The starting design was an 89-residue helical minibinder, modelled against a cupin domain from Alphaproteobacteria. All structures and outcomes described here were computed, not measured in an assay.

Target sequence: MRAADRSAIGSAESGLSEELLSPGLTGGFEMIRSVFAPGAESEGLRPARESEHGGVVISGTLILTIGARRFELGTGDSFQFAGQPYAWKNPGEIPTEVIWIVAPPVY

Starting binder sequence: SEIVRRAIELLREFKLKSRHLYSASEKIKLIRKFLKGLKSFDLGGRFKEFLEFAEFSLDEMEKNNASAEDIRKFIKVFVKSFVELINSQ

Computed backbone of the complex, before any changes:
Amino acid sequence: MRAADRSAIGSAESGLSEELLSPGLTGGFEMIRSVFAPGAESEGLRPARESEHGGVVISGTLILTIGARRFELGTGDSFQFAGQPYAWKNPGEIPTEVIWIVAPPVY
Amino acid sequence: SEIVRRAIELLREFKLKSRHLYSASEKIKLIRKFLKGLKSFDLGGRFKEFLEFAEFSLDEMEKNNASAEDIRKFIKVFVKSFVELINSQ
């Protein structure tokens, strides 16, 4: 799938813009390009789901809270977790870009 | 075809939005908006029947106070079935 054939979907309320990178819709995992606007923050702690999440910060900084643990991730840093509530925040003044993987897809 | 491509784009948007909703009522509201959008495409009689059945199923689940988990299972089956129908054309 060519990049030009994709469109990002954003929510002004959350400051998160997402683009589904997976060419197919029924695969065992999804690849997502997540762009967090400066100061964007999740609306509290998102409930745990059984899916496994993983990703890498492409640019910027992301504060990722997983369960009771807080991680400050910079460019090149990665994360992986499953079955835990989580929250995110871009503490910086530039957009943060993350390649985010979810397996199996969350519905 | 261009119509099929647009329908797939709408489904991709739906998947991205649905994953951030946790309550059954929020998910049902999004699904209804998505089904309305899909009905605007002239995809043929089989798609019309498929979408009508999906809408009926959603109505029954809402009437019976289906859980968010039940709605997630419905969405998964719906997405798979819609893709299979497109690929069978």

The binder sat with its first helix across the target's strands and neighbouring loops. From that helix, Leu16 rested among target Ile9, Leu20 and Ile32, while Lys15 and Arg19 formed salt bridges with target Glu30 and Glu18, respectively. Binder Arg12 reached the target backbone around Ser22. The binder loop after this helix met target Arg46, Pro47 and Arg49. Helix 4 covered target Leu25, Thr26 and the terminal Tyr107, which Lys27 also reached from the binder's second helix.

Each step made one mutation in the reference, meaning the best binder design up to that point.

Step 1 was Arg12Gly, and with it the predicted affinity slipped. Binder Arg12 had lain against target Met1, Leu20 and Leu25 and hydrogen-bonded to the backbone of target Leu20, Ser22 and Pro23. Glycine only grazed the surface. Losing the side chain probably explains the drop, and glycine's flexibility may also have weakened helix 1.

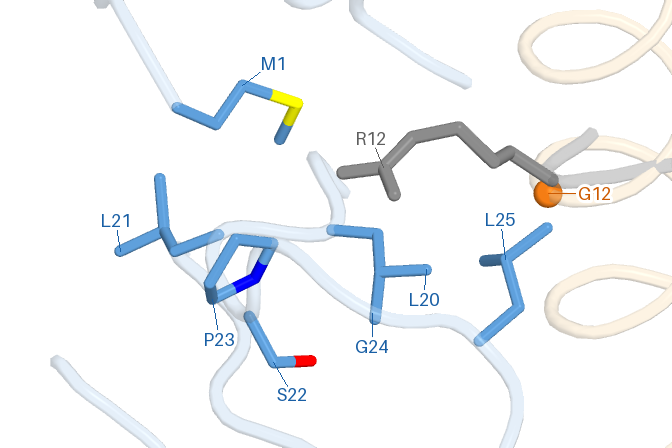
Arg12Gly beside target Met1 and Leu20 to Leu25, with the old side chain in gray, the new residue in orange and target residues in blue. Throughout, dashed lines are the polar contacts of just the one model drawn; the description keeps to bonds found in a majority of the models.

In step 2, Tyr22Leu was predicted to bind worse than the reference. The tyrosine, in the binder loop, had leaned on target Arg46, Pro47 and Arg49, whereas leucine found no lasting contact. The backbone hydrogen bond from binder Arg19 to target Arg49 also disappeared. A flat aromatic ring stacks well against proline and arginine, which a shorter, branched side chain apparently could not imitate.

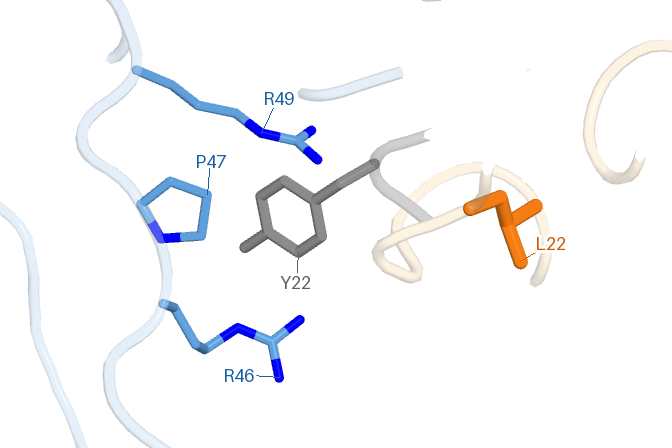
Tyr22Leu with target Arg46, Pro47 and Arg49.

Step 3, Lys27Arg, gave a binder expected to be on par with the reference. From helix 2, either residue hydrogen-bonded to the backbone of target Tyr107 while sitting near the like charge of target Arg49. Both are long, positive hydrogen-bond donors, which probably made them interchangeable here. Lysine stayed.

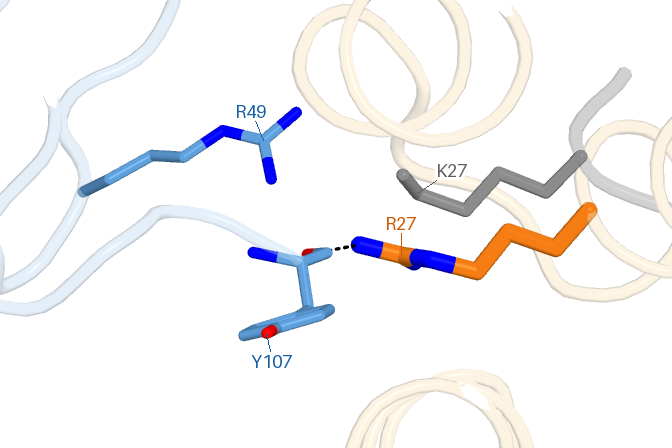
Lys27Arg near target Arg49 and Tyr107.

For Arg12Phe, in step 4, the computed binding outlook was negative. Phenylalanine still lay against target Met1, Leu20 and Leu25, but its ring could not donate the hydrogen bonds that arginine had made to the target backbone. Together with the glycine result, this suggested that covering the patch was only part of what binder position 12 contributed.

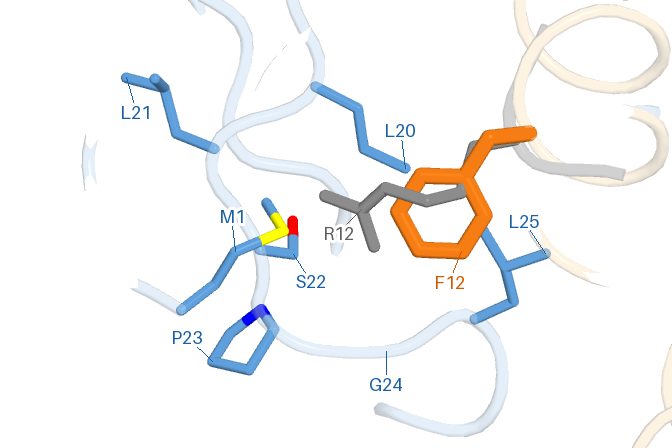
Arg12Phe with target Met1 and the stretch from Leu20 to Leu25.

Step 5 assessed Ile75Leu, whose modelled binding was about level with that of the reference. Both isomers touched target Tyr107 from helix 4, and binder Val79 picked up a contact with target Leu25 to no evident benefit. The exact branching of this hydrophobic side chain seemed to matter little, and isoleucine was retained.

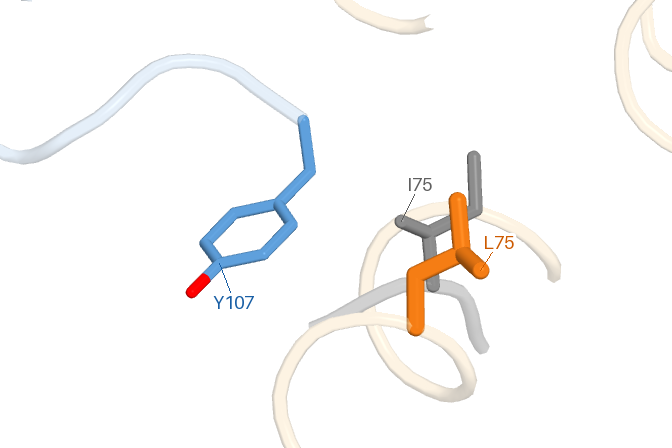
Ile75Leu next to target Tyr107.

Predicted binding after Arg72Ala, step 6, was better than that of the reference. This helix 4 position touched target Tyr107 both before and after, so the contacts do not explain the gain. One possibility is that alanine relieved repulsion from target Arg49, which binder Arg72 had approached in the models from steps 1 and 2. The mutation was carried forward in the new reference.

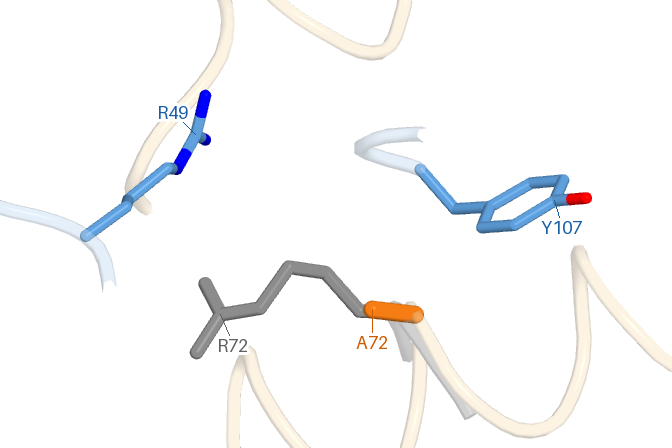
Arg72Ala with target Arg49 and Tyr107.

When Lys80Glu was made in step 7, predicted affinity was preserved. In the reference, this helix 4 lysine rested against target Thr26, and glutamate did the same. Reversing the charge had little effect, plausibly because the partner was neutral and no salt bridge was at stake. The mutation was not kept.

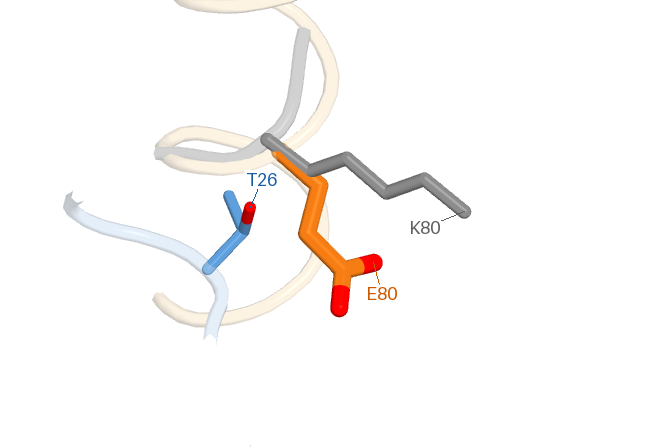
Lys80Glu beside target Thr26.

Against the reference, Ser18Asn in step 8 was predicted to bind better. The serine, in helix 1, had only brushed target Tyr107, and asparagine made similarly faint contact with target Val106 and Tyr107. Meanwhile, binder Arg12 lost its hydrogen bond to the backbone of target Pro23, and binder Lys15 lost contact with target Tyr107. These changes offer no clear reason for the improvement. Ser18Asn joined Arg72Ala in the reference.

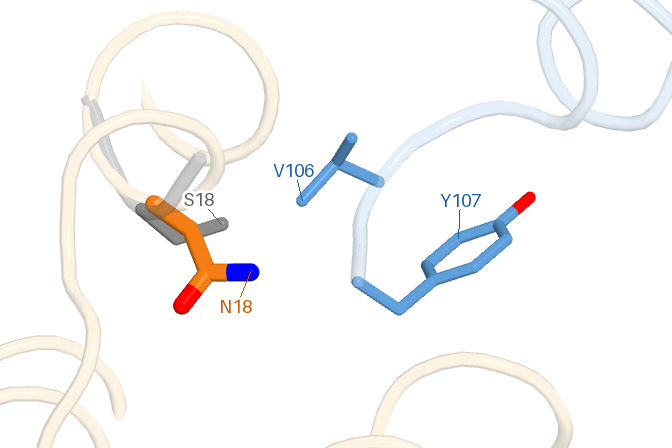
Ser18Asn near target Val106 and Tyr107.

Step 9, Lys27Ile, produced a binder predicted to be far looser than the reference. Isoleucine lost the hydrogen bond to the backbone of target Tyr107 and made no consistent contact in its place. The backbone bond between binder Arg19 and target Arg49 went too. Since arginine had been tolerated, the position appeared to need a long, positive donor that could reach the end of the target chain, even at the price of a like charge nearby.

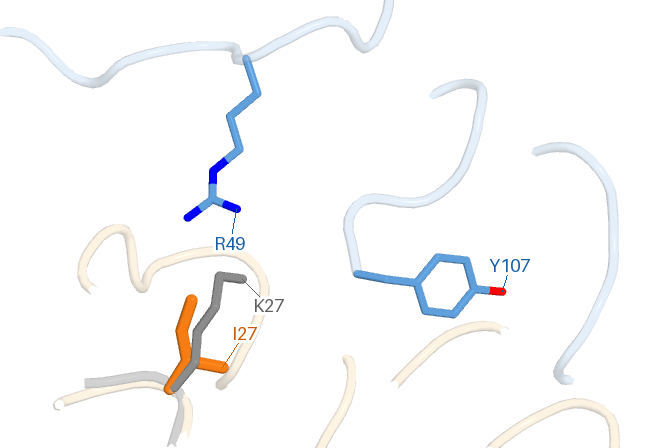
Lys27Ile with target Arg49 and Tyr107.

The modelled outlook for Leu21Phe, step 10, was weaker binding. This binder loop residue hydrogen-bonded to target Arg49 through its backbone, and phenylalanine kept that bond, leaving the decline unexplained by the contacts. The larger ring may have been harder to accommodate within the binder itself.

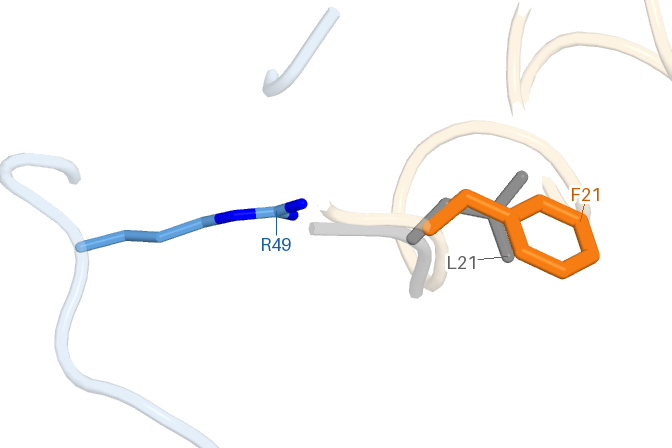
Leu21Phe next to target Arg49.

Step 11 examined Ile31Leu, and its computed binding was on par with that of the reference. Neither side chain made a persistent contact with the target from this helix 2 position. A swap between similar hydrophobic residues away from the interface presumably disturbed little, and the reference stood.

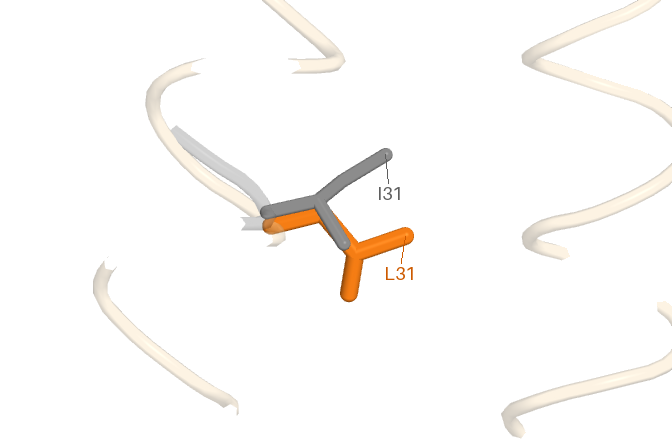
Ile31Leu, with no target residue close enough to be drawn.

After Arg19Met, in step 12, predicted binding was far worse than that of the reference. From helix 1, the arginine had formed a salt bridge with target Glu18, lain against target Ile32 and Val106, and hydrogen-bonded through its backbone to target Arg49. The variant could not be placed reliably on the target, so its contacts are unknown. Methionine offers length and a nonpolar surface but no charge, which points to the salt bridge as a likely anchor.

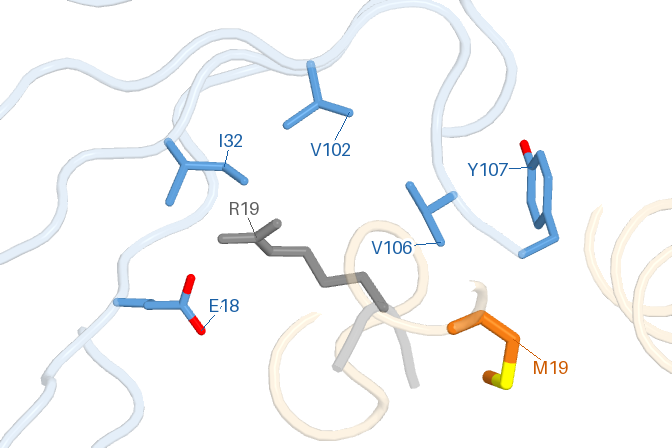
Arg19Met laid onto the earlier design's pose, with target Glu18, Ile32, Val102, Val106 and Tyr107.

With Lys76Arg in step 13, the expected affinity held steady. Both residues lay against target Tyr107 from helix 4. Each has a long chain and a positive tip that can sit well beside an aromatic ring, so the exchange probably changed little. Lysine remained in the reference.

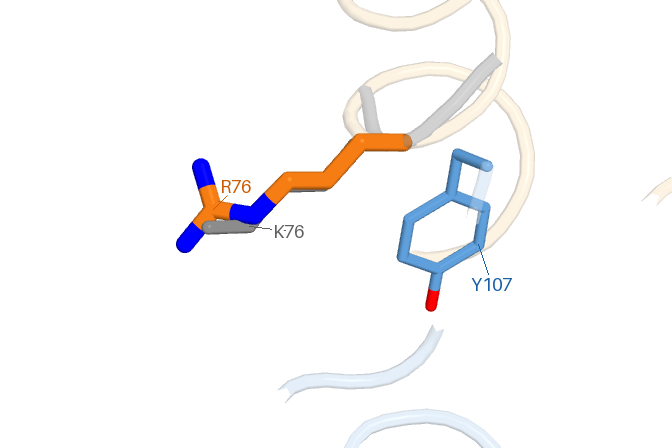
Lys76Arg beside target Tyr107.

In step 14, Tyr22Met was modelled as binding worse than the reference. By this stage, binder Tyr22 rested on target Pro47 and Arg49 and hydrogen-bonded to the backbone of that proline. Methionine still touched both residues but lost the hydrogen bond. Reaching the target loop was apparently not enough without tyrosine's rigid ring and polar tip.

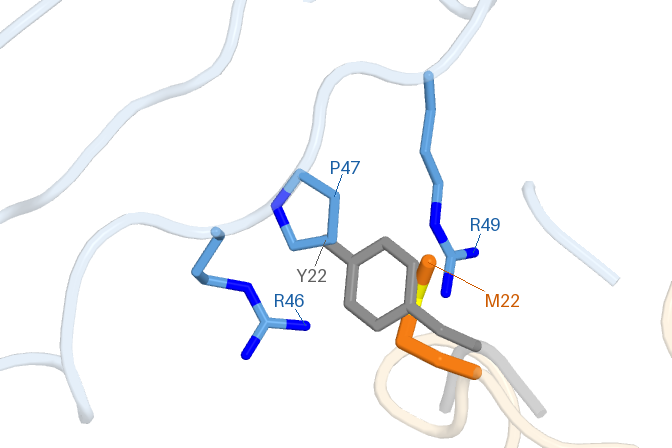
Tyr22Met near target Arg46, Pro47 and Arg49.

Step 15, Leu16Phe, left the binder far looser than the reference in the prediction. The leucine had nestled among target Ile9, Glu18, Glu19, Leu20 and Ile32 on the strands. Phenylalanine kept these contacts apart from Glu19, but its neighbours suffered: binder Arg19 came away from target Ile32, and binder His20 lost its packing against target Glu18 and a hydrogen bond it had acquired with target Arg46. Although binder Lys15 regained contact with target Tyr107, the ring was probably too bulky to let helix 1 seat properly.

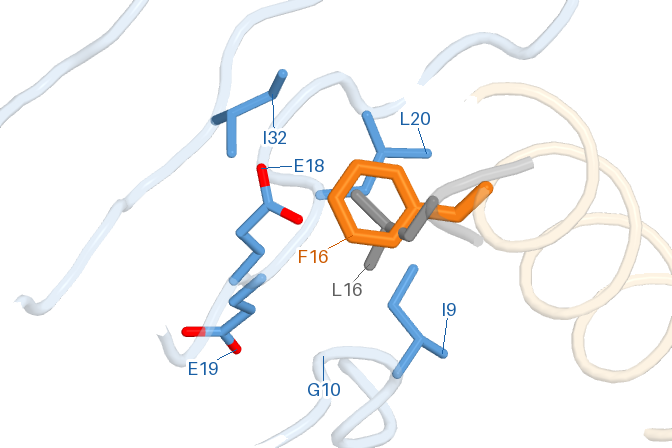
Leu16Phe among target Ile9, Gly10, Glu18, Glu19, Leu20 and Ile32.

For Arg19His, in step 16, the predicted binding outlook was strongly negative. As with methionine, no dependable bound arrangement emerged. Histidine is polar, but it is shorter than arginine and mostly uncharged at neutral pH. It was therefore unlikely to replace a side chain that both lay along target Ile32 and Val106 and paired with target Glu18.

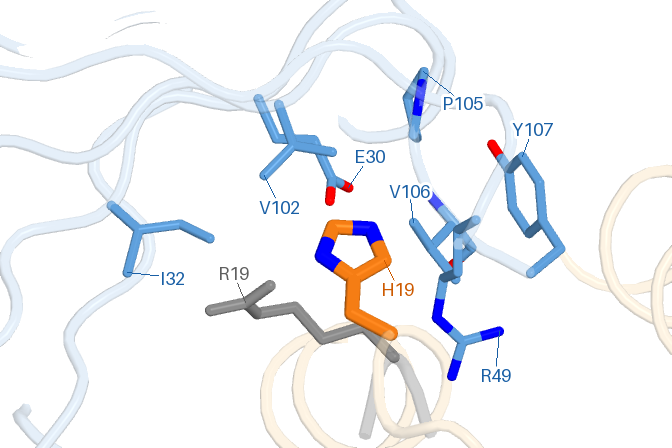
Arg19His superimposed on the earlier design's pose, with target residues including Glu30, Ile32, Arg49 and Val106.

Step 17 tested Arg12Tyr, whose computed binding was weaker than that of the reference. Tyrosine preserved the contacts with target Met1, Leu20 and Leu25, but its hydroxyl did not recover arginine's hydrogen bonds to the backbone of target Leu20 and Ser22. Glycine and phenylalanine had lost these bonds as well, making their absence a plausible common cause.

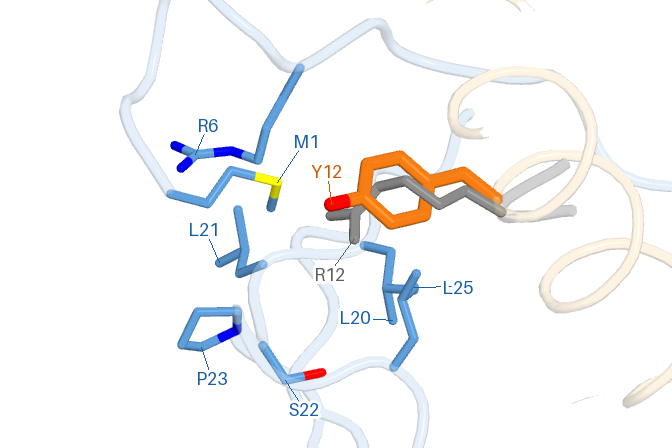
Arg12Tyr with target Met1, Arg6, Leu20 to Pro23 and Leu25.

Predicted binding after Tyr22His, step 18, was worse than that of the reference. Histidine touched target Pro47 and made a hydrogen bond to target Arg49, but it no longer packed against that arginine or bonded to the proline's backbone. Binder Arg19 also lost its backbone bond to target Arg49. Like leucine and methionine, the smaller ring seemed unable to supply tyrosine's combination of breadth and reach.

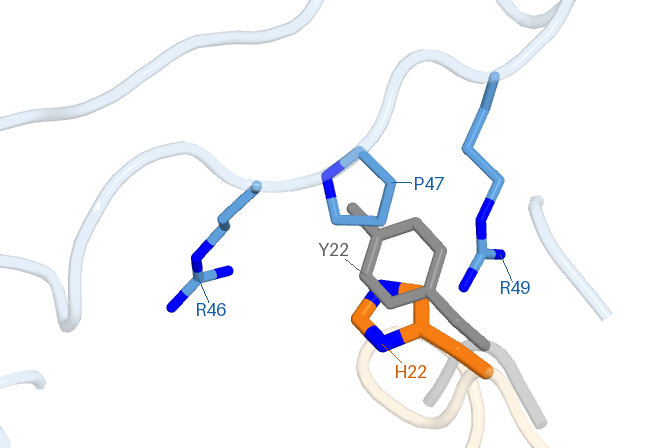
Tyr22His beside target Arg46, Pro47 and Arg49.

The best design overall carried Ser18Asn and Arg72Ala. It was predicted to bind far better than the starting design, and its interface was modelled with confidence.

Final binder sequence: SEIVRRAIELLREFKLKNRHLYSASEKIKLIRKFLKGLKSFDLGGRFKEFLEFAEFSLDEMEKNNASAEDIAKFIKVFVKSFVELINSQ

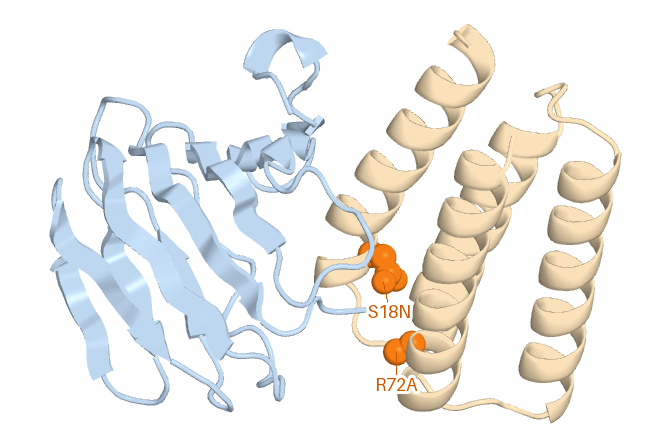
The whole final complex, with the target in pale blue, the binder in pale orange and the side chains changed by Ser18Asn and Arg72Ala as orange spheres.

For this target, the predictions favored an interface carried by binder positions 12, 16, 19, 22 and 27. The largest penalties came from replacing Arg19, which paired with target Glu18; from enlarging Leu16, which fitted among target Ile9, Leu20 and Ile32; and from putting isoleucine at position 27, where lysine or arginine reached the backbone of target Tyr107. Arginine was preferred at binder position 12, probably for its hydrogen bonds to the target backbone, and tyrosine at position 22, against target Pro47 and Arg49.

Around that core, the predictions favored asparagine at binder position 18 and alanine at 72, although the contacts explained neither preference. Conservative swaps at binder positions 31, 75 and 76, and a charge reversal at 80, made little difference. The binder changes they argued against were phenylalanine at 16 or 21, glycine or an aromatic ring at 12, smaller substitutes for tyrosine at 22, and loss of the long, positive side chain at 19 or 27.